Designing a nanobody against an archaeal transglycosylase SLT domain protein

A loop tyrosine, met by a proline and a phenylalanine from the nanobody, is the landmark of this site on the transglycosylase SLT domain protein of an uncultured archaeon. All structures and binding changes here are computed by a model that judges predicted interfaces, and none is measured.

Target: MKKLLFVIFMLCSAAAWAQDIYDNAELVTGCPAWILRGIAGTESGYNPAAVGDDGISVGMFQINERYHDERARKYGEYNPYNSEQAVLIAGYIMADNIRRLSDILDAIAAYRQGVTGVRKHGRTEWYVNKVYKYGVKKYHE

Starting nanobody: DVQLQASGGGSVQAGGSLRLSCVASQNLSDDNPMGWYRQVPGSQRERVALILGEKIYYAGSVEGRFTISRDNAKNSIYLQMNNLKPEDSAVYYCRAFADRSYWGQGTQVTVSS

Modelled complex:
Amino acid sequence: MKKLLFVIFMLCSAAAWAQDIYDNAELVTGCPAWILRGIAGTESGYNPAAVGDDGISVGMFQINERYHDERARKYGEYNPYNSEQAVLIAGYIMADNIRRLSDILDAIAAYRQGVTGVRKHGRTEWYVNKVYKYGVKKYHE
Amino acid sequence: DVQLQASGGGSVQAGGSLRLSCVASQNLSDDNPMGWYRQVPGSQRERVALILGEKIYYAGSVEGRFTISRDNAKNSIYLQMNNLKPEDSAVYYCRAFADRSYWGQGTQVTVSS
């Protein structure tokens, strides 16, 4: 009786701890998890310590630090090198892109180009294809 | 929470030097990025220097003149500022990336012609 109850308790506890940061970000922000996985792969190859654009774009999602103060006021102070926090920021950026554009592929491209850039010049197809590759094709291989 | 305390600001003439210090209230390791930022009135804070492990990044306007360094035993970073120019005048903030991002209170640097 005591050993069986202990085993059941341990199994329930272990099951409650399995959470994917991309799935959690989808629940919080509404951005599909496959898009966030695709962005992480495309932007950094899943490297939380990545630094690009001469030190301006940082972390797994290559968050542009020029906009940090504005984003922190809107979403709370965050650490872009912490992937659990950075995926939420990327998710909020994407949720805004999806709301402002009528096409999901345009919204994905806007992560790189901005909404204005997509509206003025059209979406960058290579970027969208790479996000799809990492978020769907490579994830399932 | 991490508290950051920046110091070492002051007034100098162009061509002079200053050394800023920033002490963290908690032990941080090389895996916790730290950096220096500056702000002039009416602008957003801009990154001056960033240190992450062995990697160091500078704003182009300060490269070759400023040196960031880190002493983990003292939970501190430093900014050695040489050949200061009037355009370097700003409030300087230190920043640490831990469970979240933390900012120190600023220290004023004023460089006169």

Numbering runs sequentially along each chain, not by an antibody scheme. Every change is in the binder, and each candidate is built on the current lead, initially the starting nanobody.

1. Does R95W with F97Y and S101G outperform the current lead? In CDR3, R95 forms salt bridges with target E65 and E77 and hydrogen-bonds to target H68, F97 rests on target N79, P80 and Y81, and S101 hydrogen-bonds to target E77. No, it is predicted to underperform badly. The model cannot place it reliably, perhaps because the acidic patch loses polar partners.

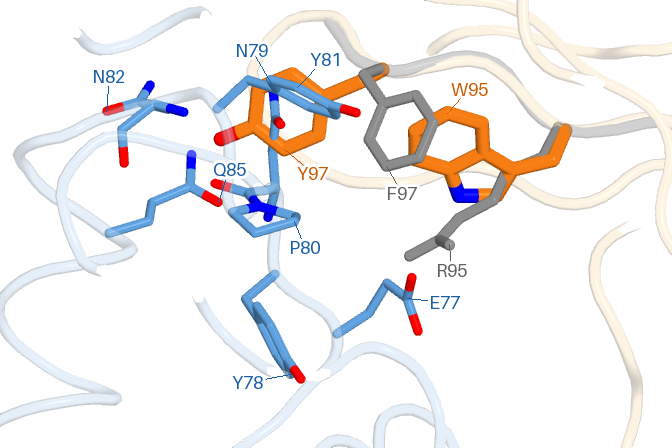
F97Y and R95W are overlaid on the earlier pose near target E77, N79 and Y81, with old side chains gray, new ones orange and target residues blue. Throughout, dashed lines are the polar contacts of just the one model drawn; the text follows the consensus of the predictions, so the two can differ.

2. What outcome is expected from F97Y with R100S? F97 lies against target N79, P80 and Y81, while R100, also in CDR3, only grazes target E77, N79 and Q85. Predicted binding is comparable, and the current lead stays. Y97 keeps the packing and its hydroxyl bonds to target E65, while S100 remains peripheral. An added hydrogen bond need not bring a net gain.

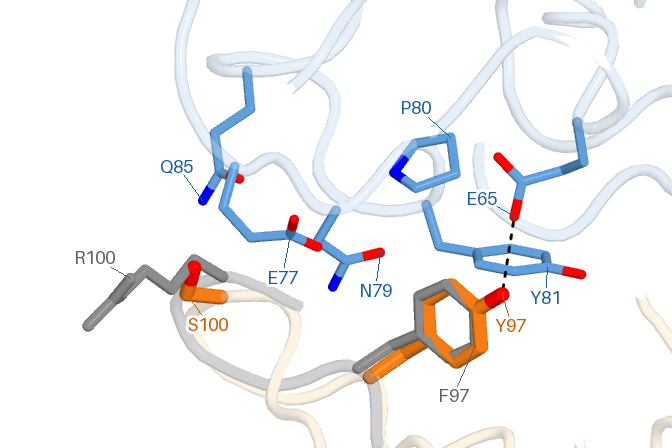
F97Y and R100S appear with target E65, E77, Y81 and Q85.

3. Do P33Y, Y58N and F97L compromise binding? P33 in CDR1 and F97 both press on target Y81, and Y58 in CDR2 brushes target D54. Yes, predicted binding suffers severely. No dependable pose emerges; enlarging one partner of the target tyrosine while taking the ring from another may spoil the fit.

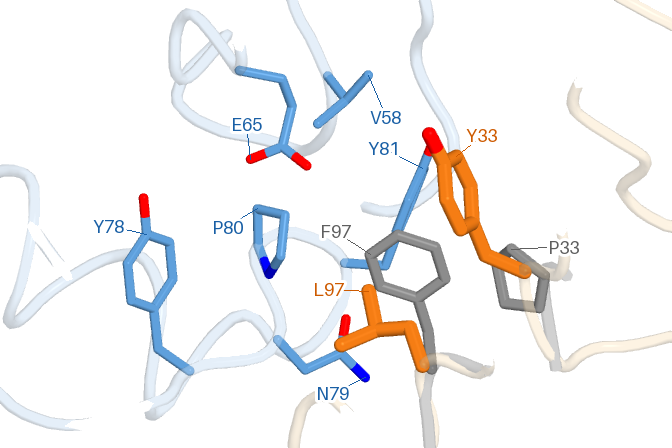
F97L and P33Y are laid onto the earlier pose beside target N79, P80 and Y81.

4. Do S29T, I56T and R100S help or harm? S29 in CDR1 and I56 in CDR2 have no lasting target contact, and R100 skims target E77, N79 and Q85. They help greatly in the prediction, and this candidate becomes the current lead. Both threonines stay off the target and S100 touches it only lightly, but the backbone of binder D99 gains a hydrogen bond to target N82. A smaller neighbor may let CDR3 settle better, though no single change can be credited.

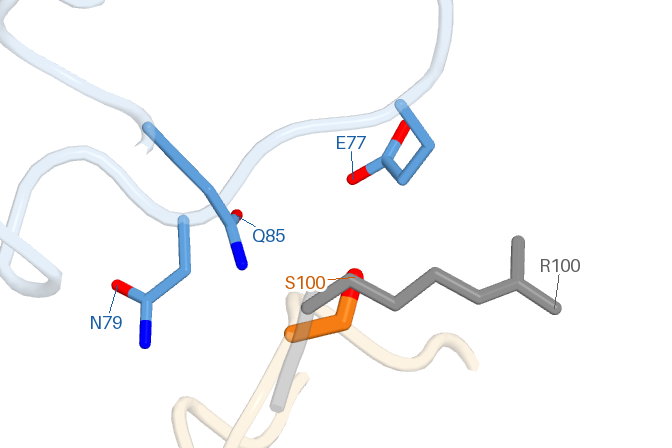
R100S is shown with target E77, N79 and Q85.

5. Do Y57F and D99L raise, lower or preserve binding? Y57 in CDR2 covers target V51, D54 and G55, and the D99 backbone bonds to target N82 and Q85. They lower predicted binding sharply, leaving the pose uncertain. The tyrosine hydroxyl may matter, or aspartate may support the loop shape that presents its backbone.

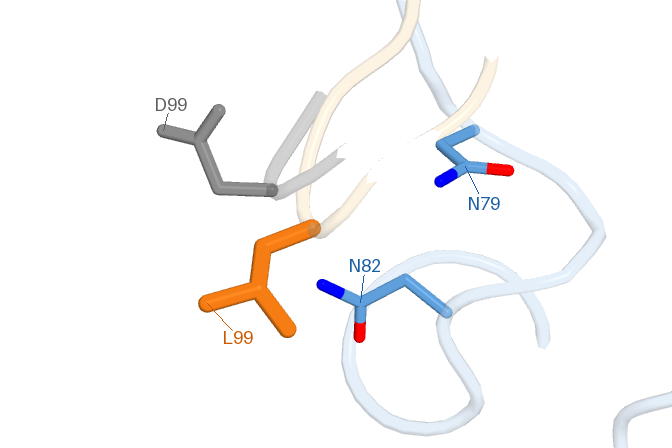
D99L is superimposed on the earlier pose near target N79 and N82.

6. Is it correct that D31E, E54D and S100R beat the current lead? Binder D31 in CDR1 and E54 in CDR2 lack stable target contacts, and S100 grazes target E77, N79 and Q85. No, the candidate is predicted to fall far behind. The swapped acids still make no lasting contact, and R100 brushes only target N79 and Q85. These contacts do not explain so large a loss.

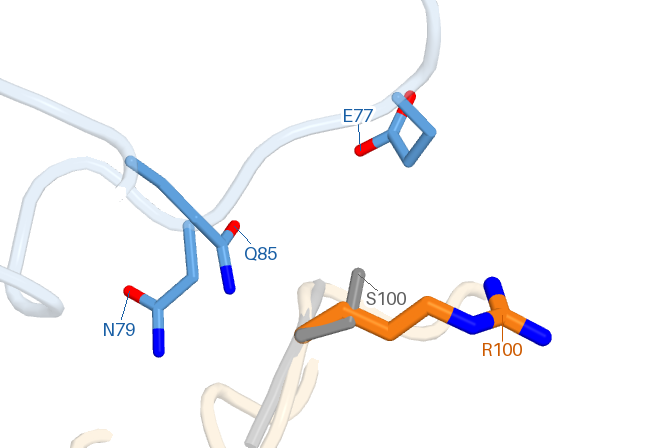
S100R appears beside target E77, N79 and Q85.

7. How are G53N and A98K expected to fare? G53 in CDR2 has no consistent target partner, and A98 in CDR3 bonds through its backbone to target N79. Predicted binding improves, and both changes join the current lead. N53 stays off the target and K98 keeps the backbone bond, so the contacts leave the gain unexplained. Extra positive charge could suit this acidic site, but the lysine is not tested alone.

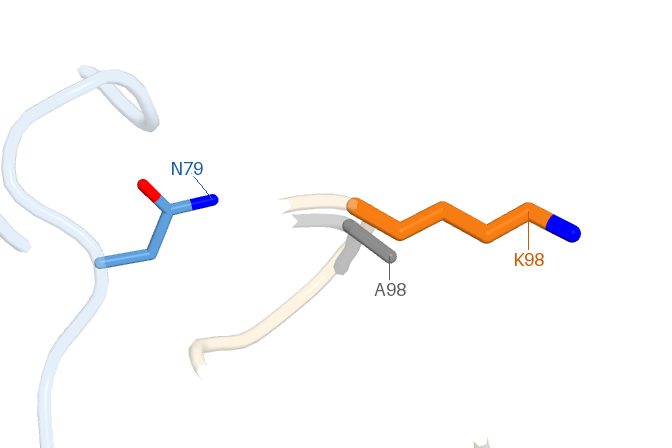
A98K is drawn with target N79.

8. Does F97T with D99R compromise binding? F97 sits on target N79, P80 and Y81, and the D99 backbone bonds to target N82 and Q85. Yes, the computed loss is large, with no trustworthy pose. Threonine probably cannot cover the surface a ring does, and reversing the charge at 99 may disturb CDR3.

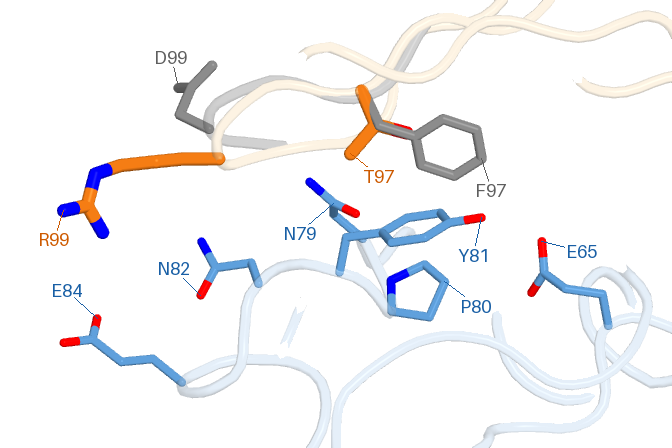
F97T and D99R are overlaid on the earlier pose near target P80, Y81, N82 and E84.

9. Plainly, do K98T and S101Y help or harm? The K98 backbone bonds to target N79, while S101 nestles against that residue and bonds to target E77. They harm predicted binding greatly, and the placement becomes unreliable. Tyrosine may be too bulky for the serine's space, and branched threonine could alter the loop.

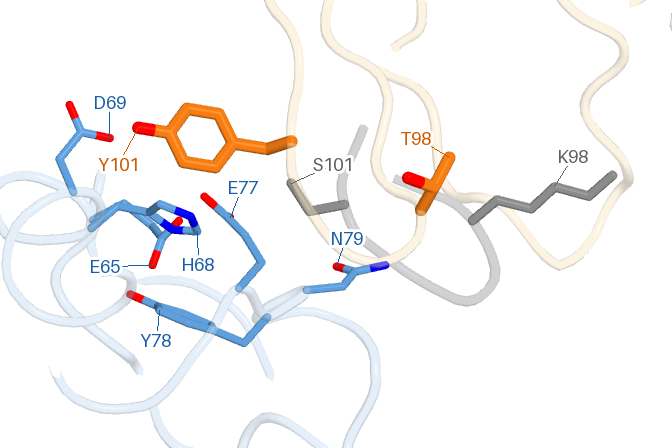
S101Y and K98T appear with target H68, E77 and N79.

10. Do L50E, F97T and K98R raise, lower or preserve binding? L50 in CDR2 lightly touches target V51, G55 and Y81, F97 covers target N79 through Y81, and the K98 backbone bonds to target N79. They lower it steeply in the model, which finds no convincing pose. Polar replacements for leucine and phenylalanine plausibly strip nonpolar cover from target Y81.

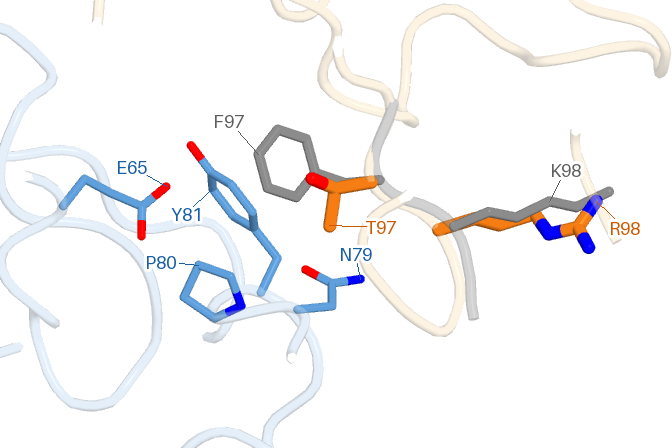
F97T and K98R are laid onto the earlier pose by target N79, P80 and Y81.

11. Does L52I with S101D outperform the current lead? L52 in CDR2 skims target A49, V51 and Y81, and S101 hydrogen-bonds to target E77. No, it is predicted to do far worse. Its contacts are uncertain, but an aspartate beside target E77 would likely be repelled.

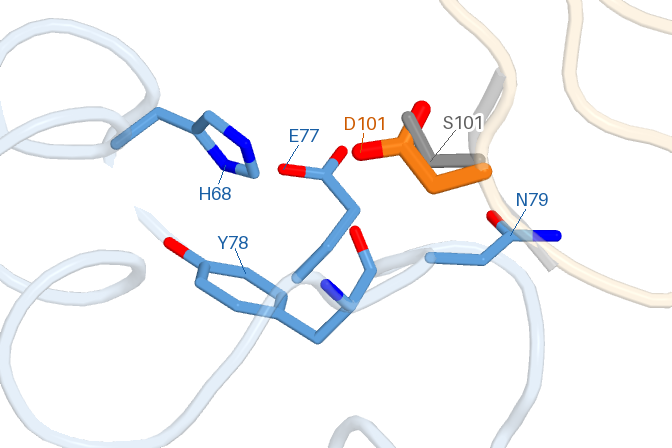
S101D is superimposed on the earlier pose near target H68, E77 and N79.

12. What is the expected outcome of Y57H, D99N and S100Q? Y57 rests on target V51, D54 and G55, the D99 backbone bonds to target N82 and Q85, and S100 brushes target N79 and Q85. Binding is predicted to be heavily impaired, with no settled pose. Histidine may cover the patch less well, and the CDR3 changes may shift that loop.

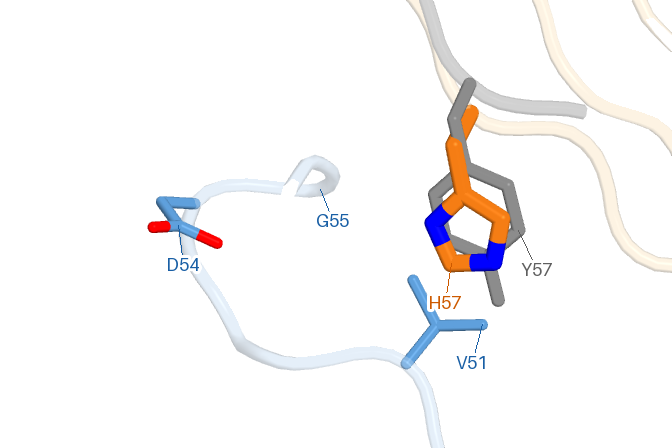
Y57H is shown with target V51, D54 and G55.

13. Do F97Y and S100R compromise binding? F97 lies on target N79, P80 and Y81, and S100 just reaches target N79 and Q85. Yes, modelled binding drops a long way. Y97 again keeps the packing and bonds to target E65, and R100 makes only glancing contact. In the framework, however, binder Q44 loses its contacts with target D69 and E70, and binder R45 loses its backbone bond to target D69. The nanobody may sit differently; since Y97 is tolerated alongside serine in candidate 2, suspicion leans toward R100 or the combination.

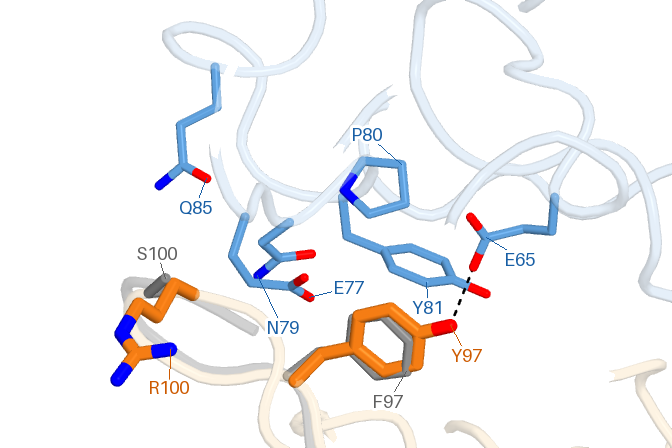
F97Y and S100R appear with target E65, E77, Y81 and Q85.

14. Do F97N, K98N and D99L help or harm? F97 covers target N79 through Y81, while the backbone of K98 bonds to target N79 and that of D99 to target N82 and Q85. They harm computed binding severely, and no reliable pose remains. Losing the ring is a likely contributor, though its neighbors change too.

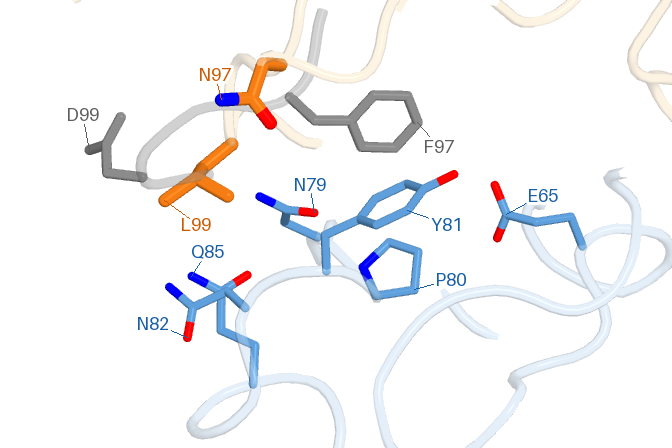
D99L and F97N are overlaid on the earlier pose near target N79, Y81, N82 and Q85.

15. Do N53D, K98S and S100R raise, lower or preserve binding? N53 has no lasting target contact, the K98 backbone bonds to target N79, and S100 grazes target N79 and Q85. They lower predicted binding greatly, leaving the placement in doubt. Arginine at 100 again accompanies a loss, but replacing both residues gained in candidate 7 could matter as much.

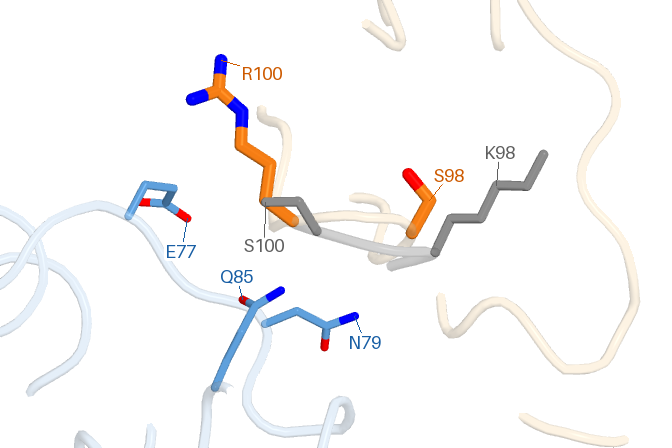
S100R and K98S are drawn with target E77, N79 and Q85.

16. Is it fair to say that R95N, D99K and S101H outperform the current lead? R95 pairs with target E65 and E77 and bonds to target H68, the D99 backbone bonds to target N82 and Q85, and S101 bonds to target E77. No, the prediction is far worse, without a dependable pose. Asparagine cannot form the salt bridges, and a lysine at 99 apparently does not compensate.

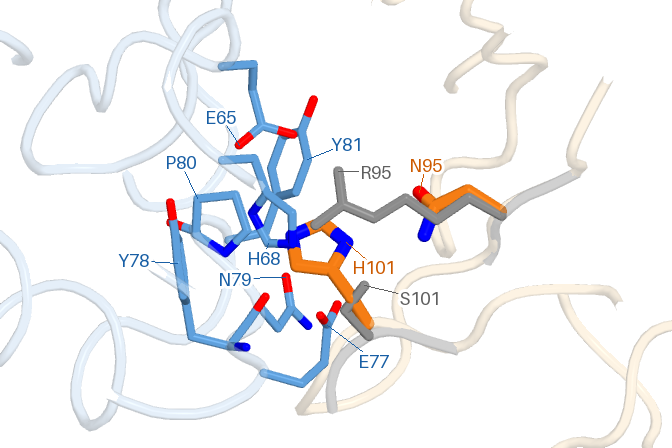
S101H and R95N are laid onto the earlier pose beside target E65, H68 and E77.

The best design overall is candidate 7, carrying S29T, G53N, I56T, A98K and R100S. It is predicted to bind far better than the start, and its interface is modelled with confidence.

Final nanobody: DVQLQASGGGSVQAGGSLRLSCVASQNLTDDNPMGWYRQVPGSQRERVALILNEKTYYAGSVEGRFTISRDNAKNSIYLQMNNLKPEDSAVYYCRAFKDSSYWGQGTQVTVSS

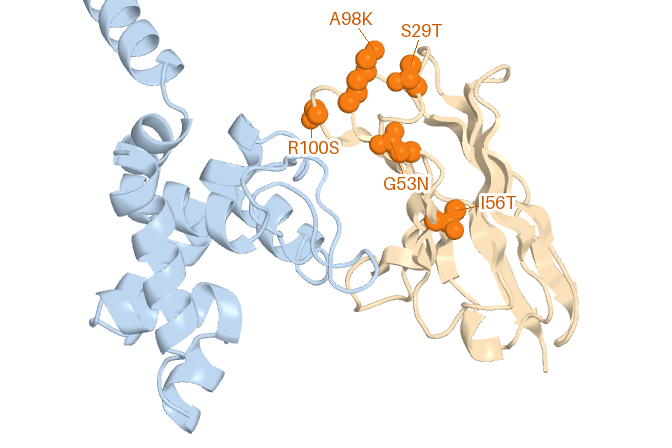
The whole final complex shows the target in pale blue and the binder in pale orange, with side chains that differ from the start as orange spheres.

What does this target want from a binder? The predictions favor an interface centered on CDR3: arginine at 95 for target E65, H68 and E77, an aromatic ring at 97 for target N79, P80 and Y81, and a small, neutral hydroxyl at 101 for target E77. Positions 98 and 99 bond through the backbone and fare best as lysine and aspartate, with serine beside them at 100.

Around this core, binder P33 meets target Y81, and binder Y57 covers target V51, D54 and G55. The framework contributes too, with Q44 and R45 at target D69, R47 at the backbone of target D54 and G55, and W103 at target E77.

The predictions disfavor candidates that remove the ring at 97, replace R95, D99, S101 or Y57, or restore arginine at 100. Because the changes come in groups, each preference is an inference. The predicted gains come from altering side chains at or beyond the edge of the interface while keeping the core contacts intact.